# Side-chain preferences of a minibinder against a Radical SAM core domain-containing protein

A tryptophan on one of the target's helices is the most distinctive residue of the site examined here. The target is a Radical SAM core domain-containing protein, and the binder is a 68-residue minibinder that meets it with two helices. Every structure and every outcome described here comes from computational prediction, not from measurement.

Target sequence: MKKTARVIVTYNCPRHCPNCCNEHIGNVPEVKFEDLLKYDELVITGGEPMLIAPRVVEMIHRLQAQEYKGKIWLYTSFIKTARWADREVLKLVDGITYTLHYKPSQTDLRDARKLNKFVMEYRDNKITRRSDRLLIDSRCYTEEVLSIIGLYDTRTKHWSSVRPLEWKEDECPLPENEELVFYDLEKE

Starting binder sequence: GLQYYKNMAATIISIQDELSIELRKYEKLAHKSPNPIYEQIIKDIRAFARFLSTILEKVDDKIDELED

Binder helices 1 and 2 both touch this tryptophan, W84. Each candidate carries one binder mutation and is compared with the baseline, the best design up to that point. A mutation is carried forward only where stated.

## 1. D64Q

Binder D64, on helix 2, lies against target R110 and forms salt bridges with R110, R113 and K114. Predicted affinity decreases with D64Q. Glutamine still touches R110 but makes no salt bridges, which suggests that a neutral amide suits this basic patch less well than aspartate.

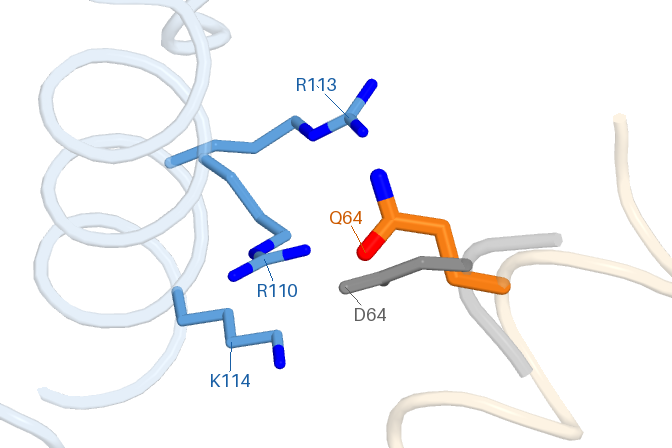
D64Q beside target R110, R113 and K114, with the old side chain in gray, the new one in orange and target residues in blue. Dashes in these pictures mark polar contacts in a single prediction; only those that persist from model to model count as bonds in the text.

## 2. S53T

S53T adds a methyl group to a helix 2 serine that touches target R83 and hydrogen-bonds to the backbone of A82 and W84. The candidate ranks lower. Threonine keeps the R83 and W84 interactions but loses the bond to A82, and binder R24 loses its hydrogen bond to target Q64. A branched side chain may fit poorly so close to the target backbone.

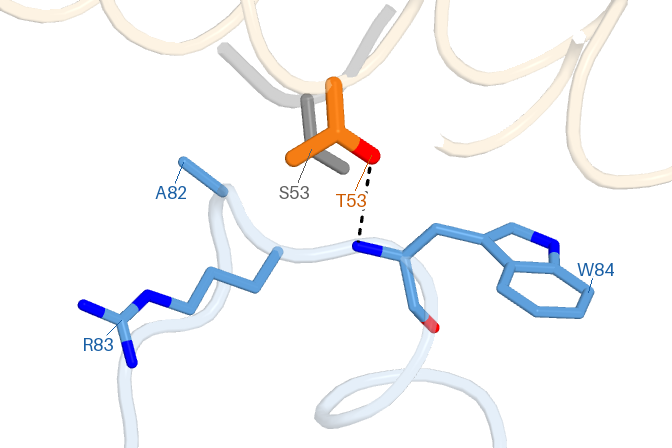
S53T with target A82, R83 and W84.

## 3. L23A

On helix 1, L23 rests against target W84. Shortening it through L23A is predicted to be deleterious. Alanine makes no persistent target contact, and several helix 2 interactions lapse, including the salt bridge from binder D60 to target K114. The leucine probably supplies useful nonpolar cover for the tryptophan.

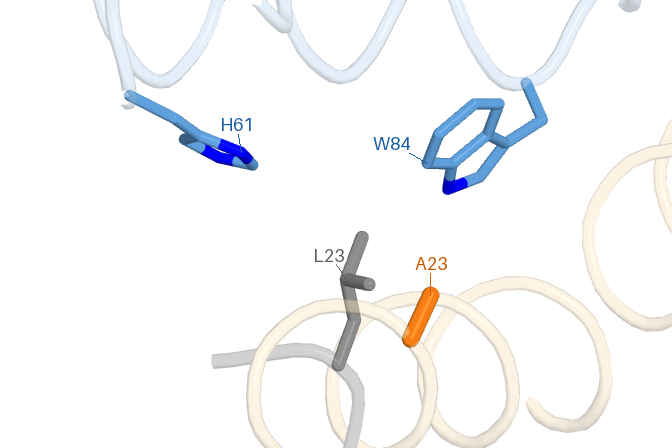
L23A with target H61 and W84.

## 4. R50L

R50L replaces a helix 2 arginine that contacts target P54. Predicted affinity increases greatly, and this candidate becomes the baseline. Leucine retains P54 and also reaches W84. The arginine had no salt bridge to the target, so a compact hydrophobic side chain is likely a better match for these proline and indole rings.

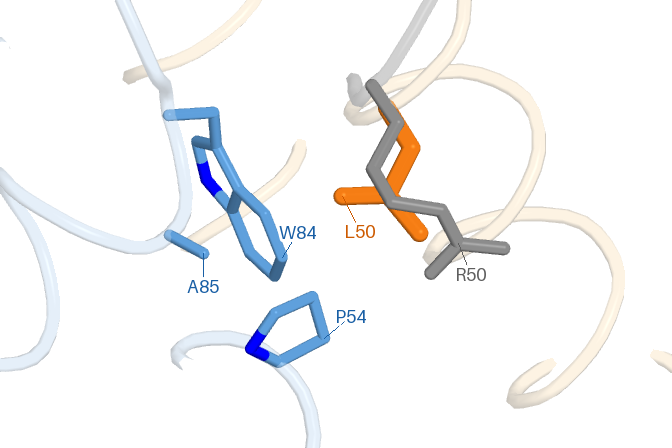
R50L with target P54, W84 and A85.

## 5. D17M

Binder D17, on helix 1, forms a salt bridge with target K91. The D17M candidate is a far poorer predicted binder. It cannot be placed reliably on the target, so its contacts are unknown. Loss of the charge pair is a plausible cause, since methionine cannot form one.

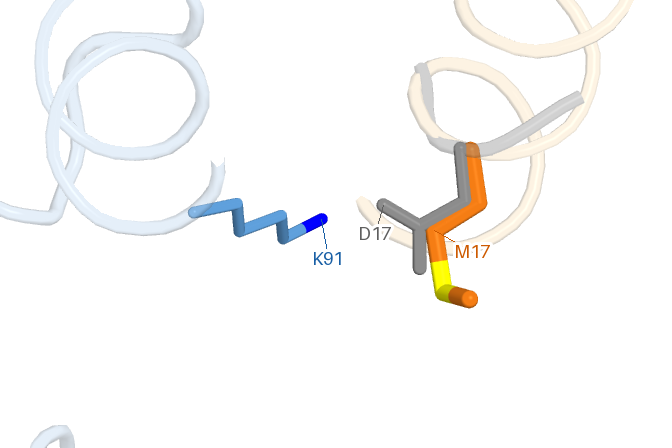
D17M, superimposed on the baseline pose, with target K91.

## 6. D64E

In the current baseline, D64 touches target R110 and pairs with the charges of R110 and K114. D64E, which adds a methylene group, is predicted to destabilize the complex strongly. Yet glutamate keeps these interactions and adds a salt bridge to R113, while binder H31 gains target Q66 and binder D60 loses target A82. The contacts do not explain the result, although together with D64Q it suggests that length matters as well as charge.

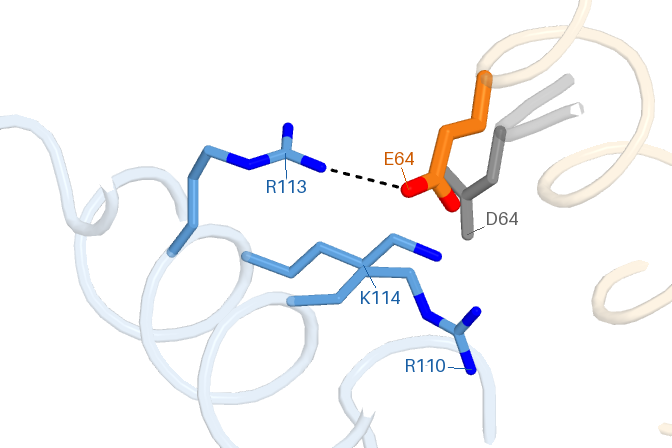
D64E with target R110, R113 and K114.

## 7. L23F

L23F puts an aromatic ring in place of the helix 1 leucine that adjoins target W84. This candidate ranks far lower. Phenylalanine touches both H61 and W84, but on helix 2, E57 no longer lies against target R83, nor D60 against A82. The larger ring may disturb how the two helices sit on the target.

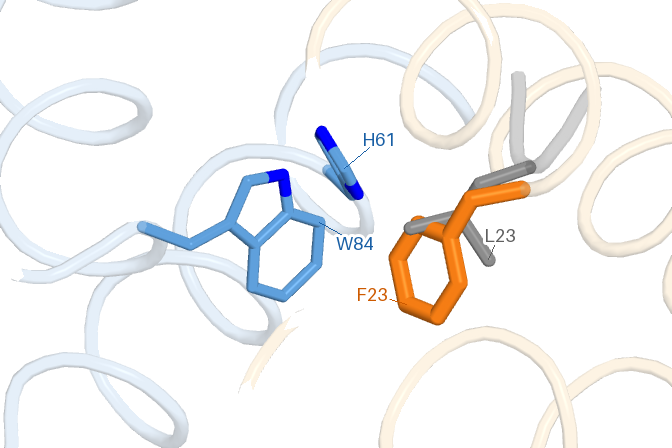
L23F with target H61 and W84.

## 8. L23K

The same leucine, in contact with target W84, becomes a positively charged residue in L23K. Predicted affinity decreases sharply. Lysine still touches W84 and forms a salt bridge with target E58, while binder R46 loses its close contact with E58. The new pair probably does not repay the cost of placing a charge in a position suited to leucine.

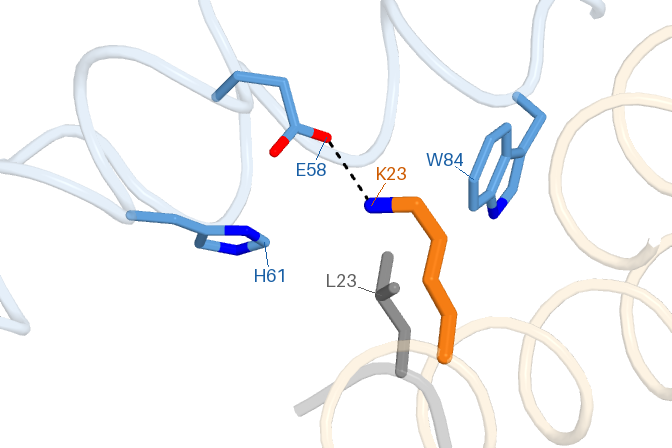
L23K with target E58, H61 and W84.

## 9. E27F

Binder E27, a turn further along helix 1, lies against target H61 and hydrogen-bonds to it. E27F is predicted to be beneficial and joins R50L in the baseline. Phenylalanine gives up the hydrogen bond but contacts both E58 and H61. Elsewhere, binder H31 gains target Q66, and binder R46 no longer rests on E58. A broad ring likely covers this surface better, and removing a negative charge near E58 may also help.

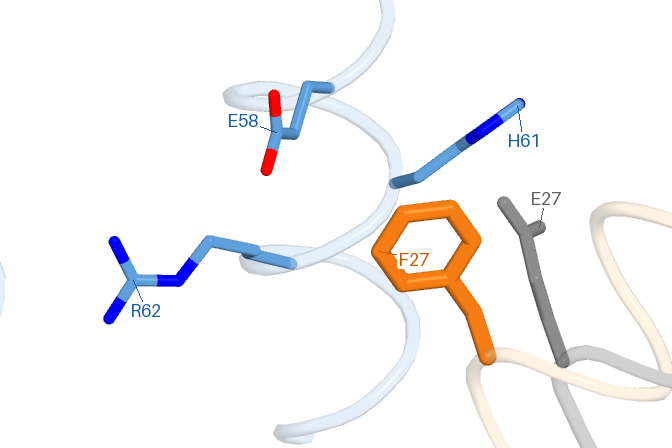
E27F with target E58, H61 and R62.

## 10. L56E

L56E introduces an acid on helix 2 where leucine touches target A82. The result is a poorer predicted binder. Glutamate keeps the A82 contact and forms a salt bridge with target R87, but the bridge between binder E57 and target R83 disappears. This exchange may bring little gain while leaving a carboxylate against a nonpolar alanine.

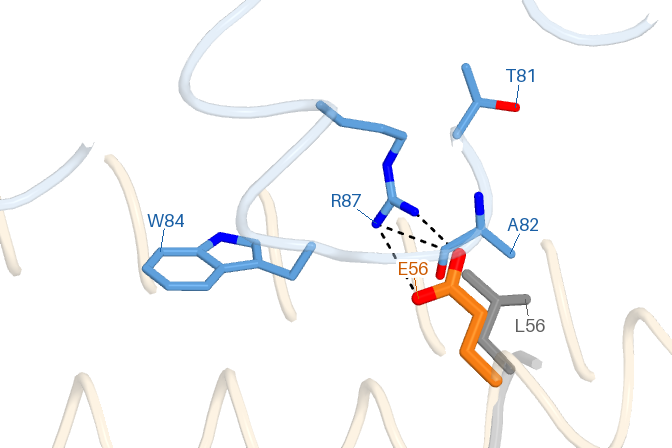
L56E with target T81, A82, W84 and R87.

## 11. R46I

Binder R46, on helix 2, makes a salt bridge with target E58. R46I is predicted to stabilize the complex, so the baseline becomes E27F/R46I/L50 in composition, with R50L retained. Isoleucine sits against E58 and W84. Binder D60 and D61 gain salt bridges to target R110, while binder R24 loses one to target E88. As at position 50, more hydrophobic contact with the tryptophan is a likely reason, though the distant changes may contribute.

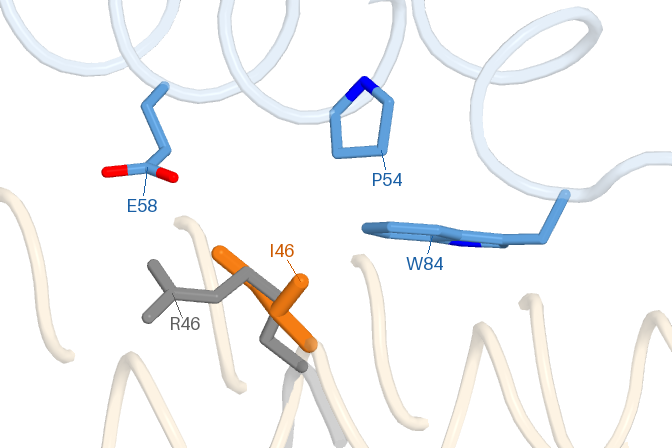
R46I with target P54, E58 and W84.

## 12. F27Q

Binder F27 now spans target E58, H61 and R62. F27Q is predicted to be strongly deleterious. Glutamine touches and hydrogen-bonds to H61 alone, much as the original glutamate did. Binder K28 also loses target A65, and binder D60 its salt bridge to R110. Because glutamine is neutral too, the advantage of phenylalanine seems to depend on its ring and not simply on the removal of charge.

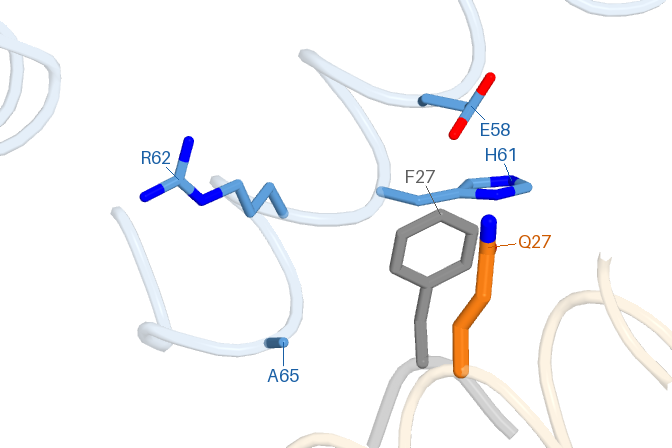
F27Q with target E58, H61, R62 and A65.

## 13. L56V

L56V shortens the helix 2 leucine that contacts target A82. Predicted affinity is essentially unchanged, and the baseline keeps leucine. Valine still reaches A82. Binder I13 and E57 gain contacts with target R87 and A82, respectively, while binder D60 and D61 lose their salt bridges to R110. A smaller nonpolar residue apparently suffices here.

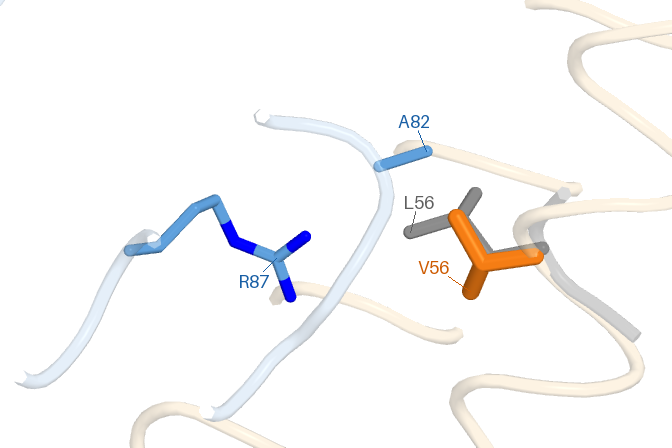
L56V with target A82 and R87.

## 14. S53I

At this stage binder S53 hydrogen-bonds to the backbone of target W84. With S53I, the design ranks far lower. No dependable binding geometry emerges, so new contacts cannot be assigned. Isoleucine lacks the hydroxyl and is bulkier than threonine, and both results fit a need for a small hydrogen-bonding side chain.

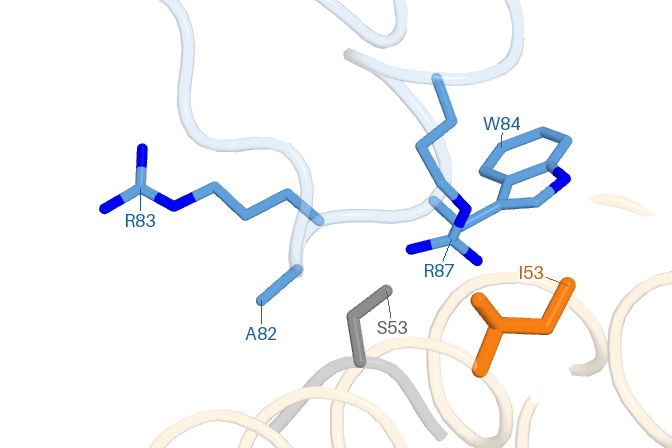
S53I, superimposed on the baseline pose, with target A82, R83, W84 and R87.

## 15. H31Q

H31, on binder helix 1, touches target A65 and Q66. H31Q is predicted to be neutral and is not carried forward. Glutamine preserves both contacts and adds a hydrogen bond to Q66. At the edge of the site, such a bond may be worth little more than the bonds to water that it replaces.

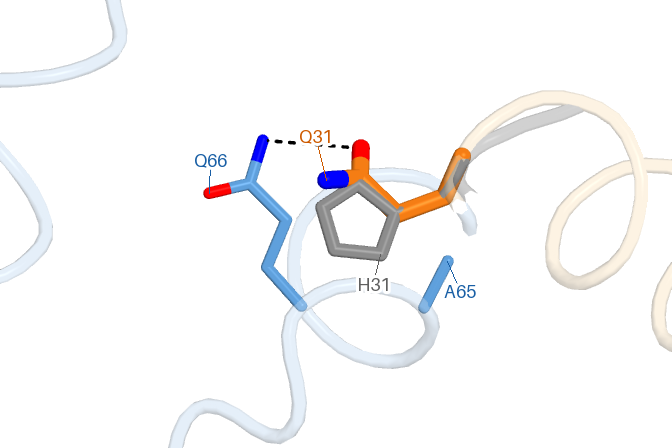
H31Q with target A65 and Q66.

## 16. G1M

G1M changes the binder's first residue, a loop glycine with no persistent target contact. The candidate ranks about level with the baseline, which keeps glycine. Methionine does not engage the target either, which probably explains the outcome. The salt bridge from binder D60 to target R110 lapses without evident cost.

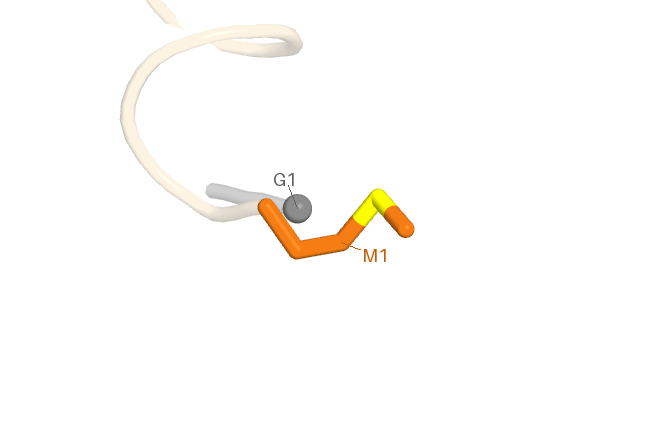
G1M, with no target residue close enough to be drawn.

## 17. F27Y

F27Y adds a hydroxyl to the helix 1 ring that lies across target E58, H61 and R62. Predicted affinity stays about the same, and phenylalanine is retained. Tyrosine keeps these contacts and hydrogen-bonds to E58. The ring common to both residues appears to matter more than the added bond.

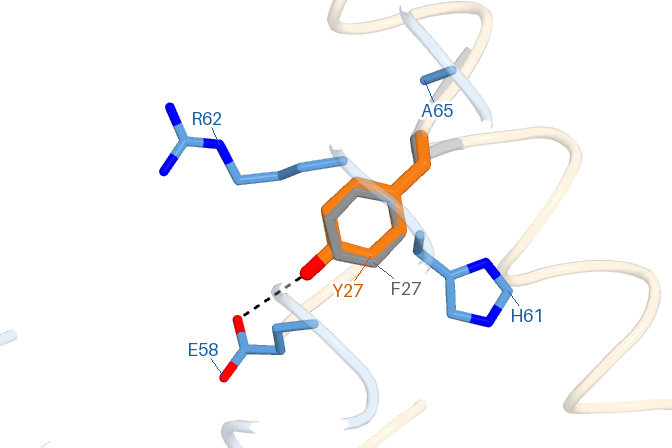
F27Y with target E58, H61, R62 and A65.

## The best design and what the target favors

The best design overall is E27F/R46I/R50L. It ranks far higher than the starting binder, and its interface is predicted with confidence.

Final binder sequence: GLQYYKNMAATIISIQDELSIELRKYFKLAHKSPNPIYEQIIKDIIAFALFLSTILEKVDDKIDELED

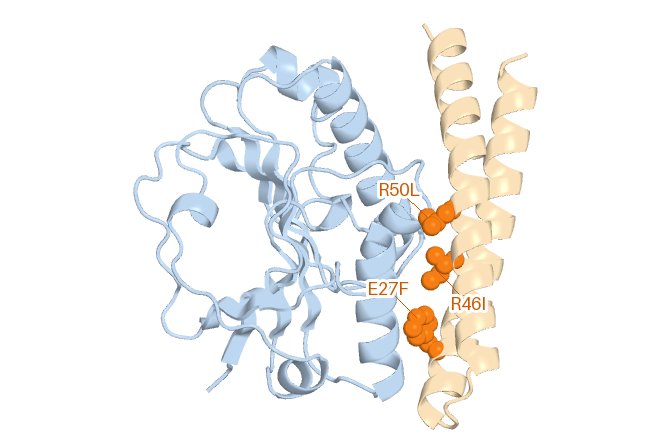
The final complex, with the target in pale blue, the binder in pale orange and the side chains changed by E27F/R46I/R50L as orange spheres.

The predictions favor a binder that surrounds target W84 with medium-sized aliphatic side chains: leucine at 23, isoleucine at 46 and leucine at 50. They also favor an aromatic ring at 27, either phenylalanine or tyrosine, across target E58, H61 and R62. Binder Q16, S20 and A49 touch W84 as well, but their preferences are untested.

Around this core, the preferred polar residues are serine at 53 against the W84 backbone, aspartate at 17 opposite target K91, and aspartate at 64 facing target R110 and K114. There is more freedom at 56 (leucine or valine), at 31 (histidine or glutamine) and at 1 (glycine or methionine).

The predictions disfavor a small, aromatic or positively charged residue at 23, branching at 53, glutamate or glutamine at 27 and 64, methionine at 17 and an acid at 56. An extra salt bridge or hydrogen bond does not by itself raise predicted affinity. The designs that rank higher add well-fitting nonpolar contact around target W84 and H61 while keeping the short polar side chains at 17, 53 and 64.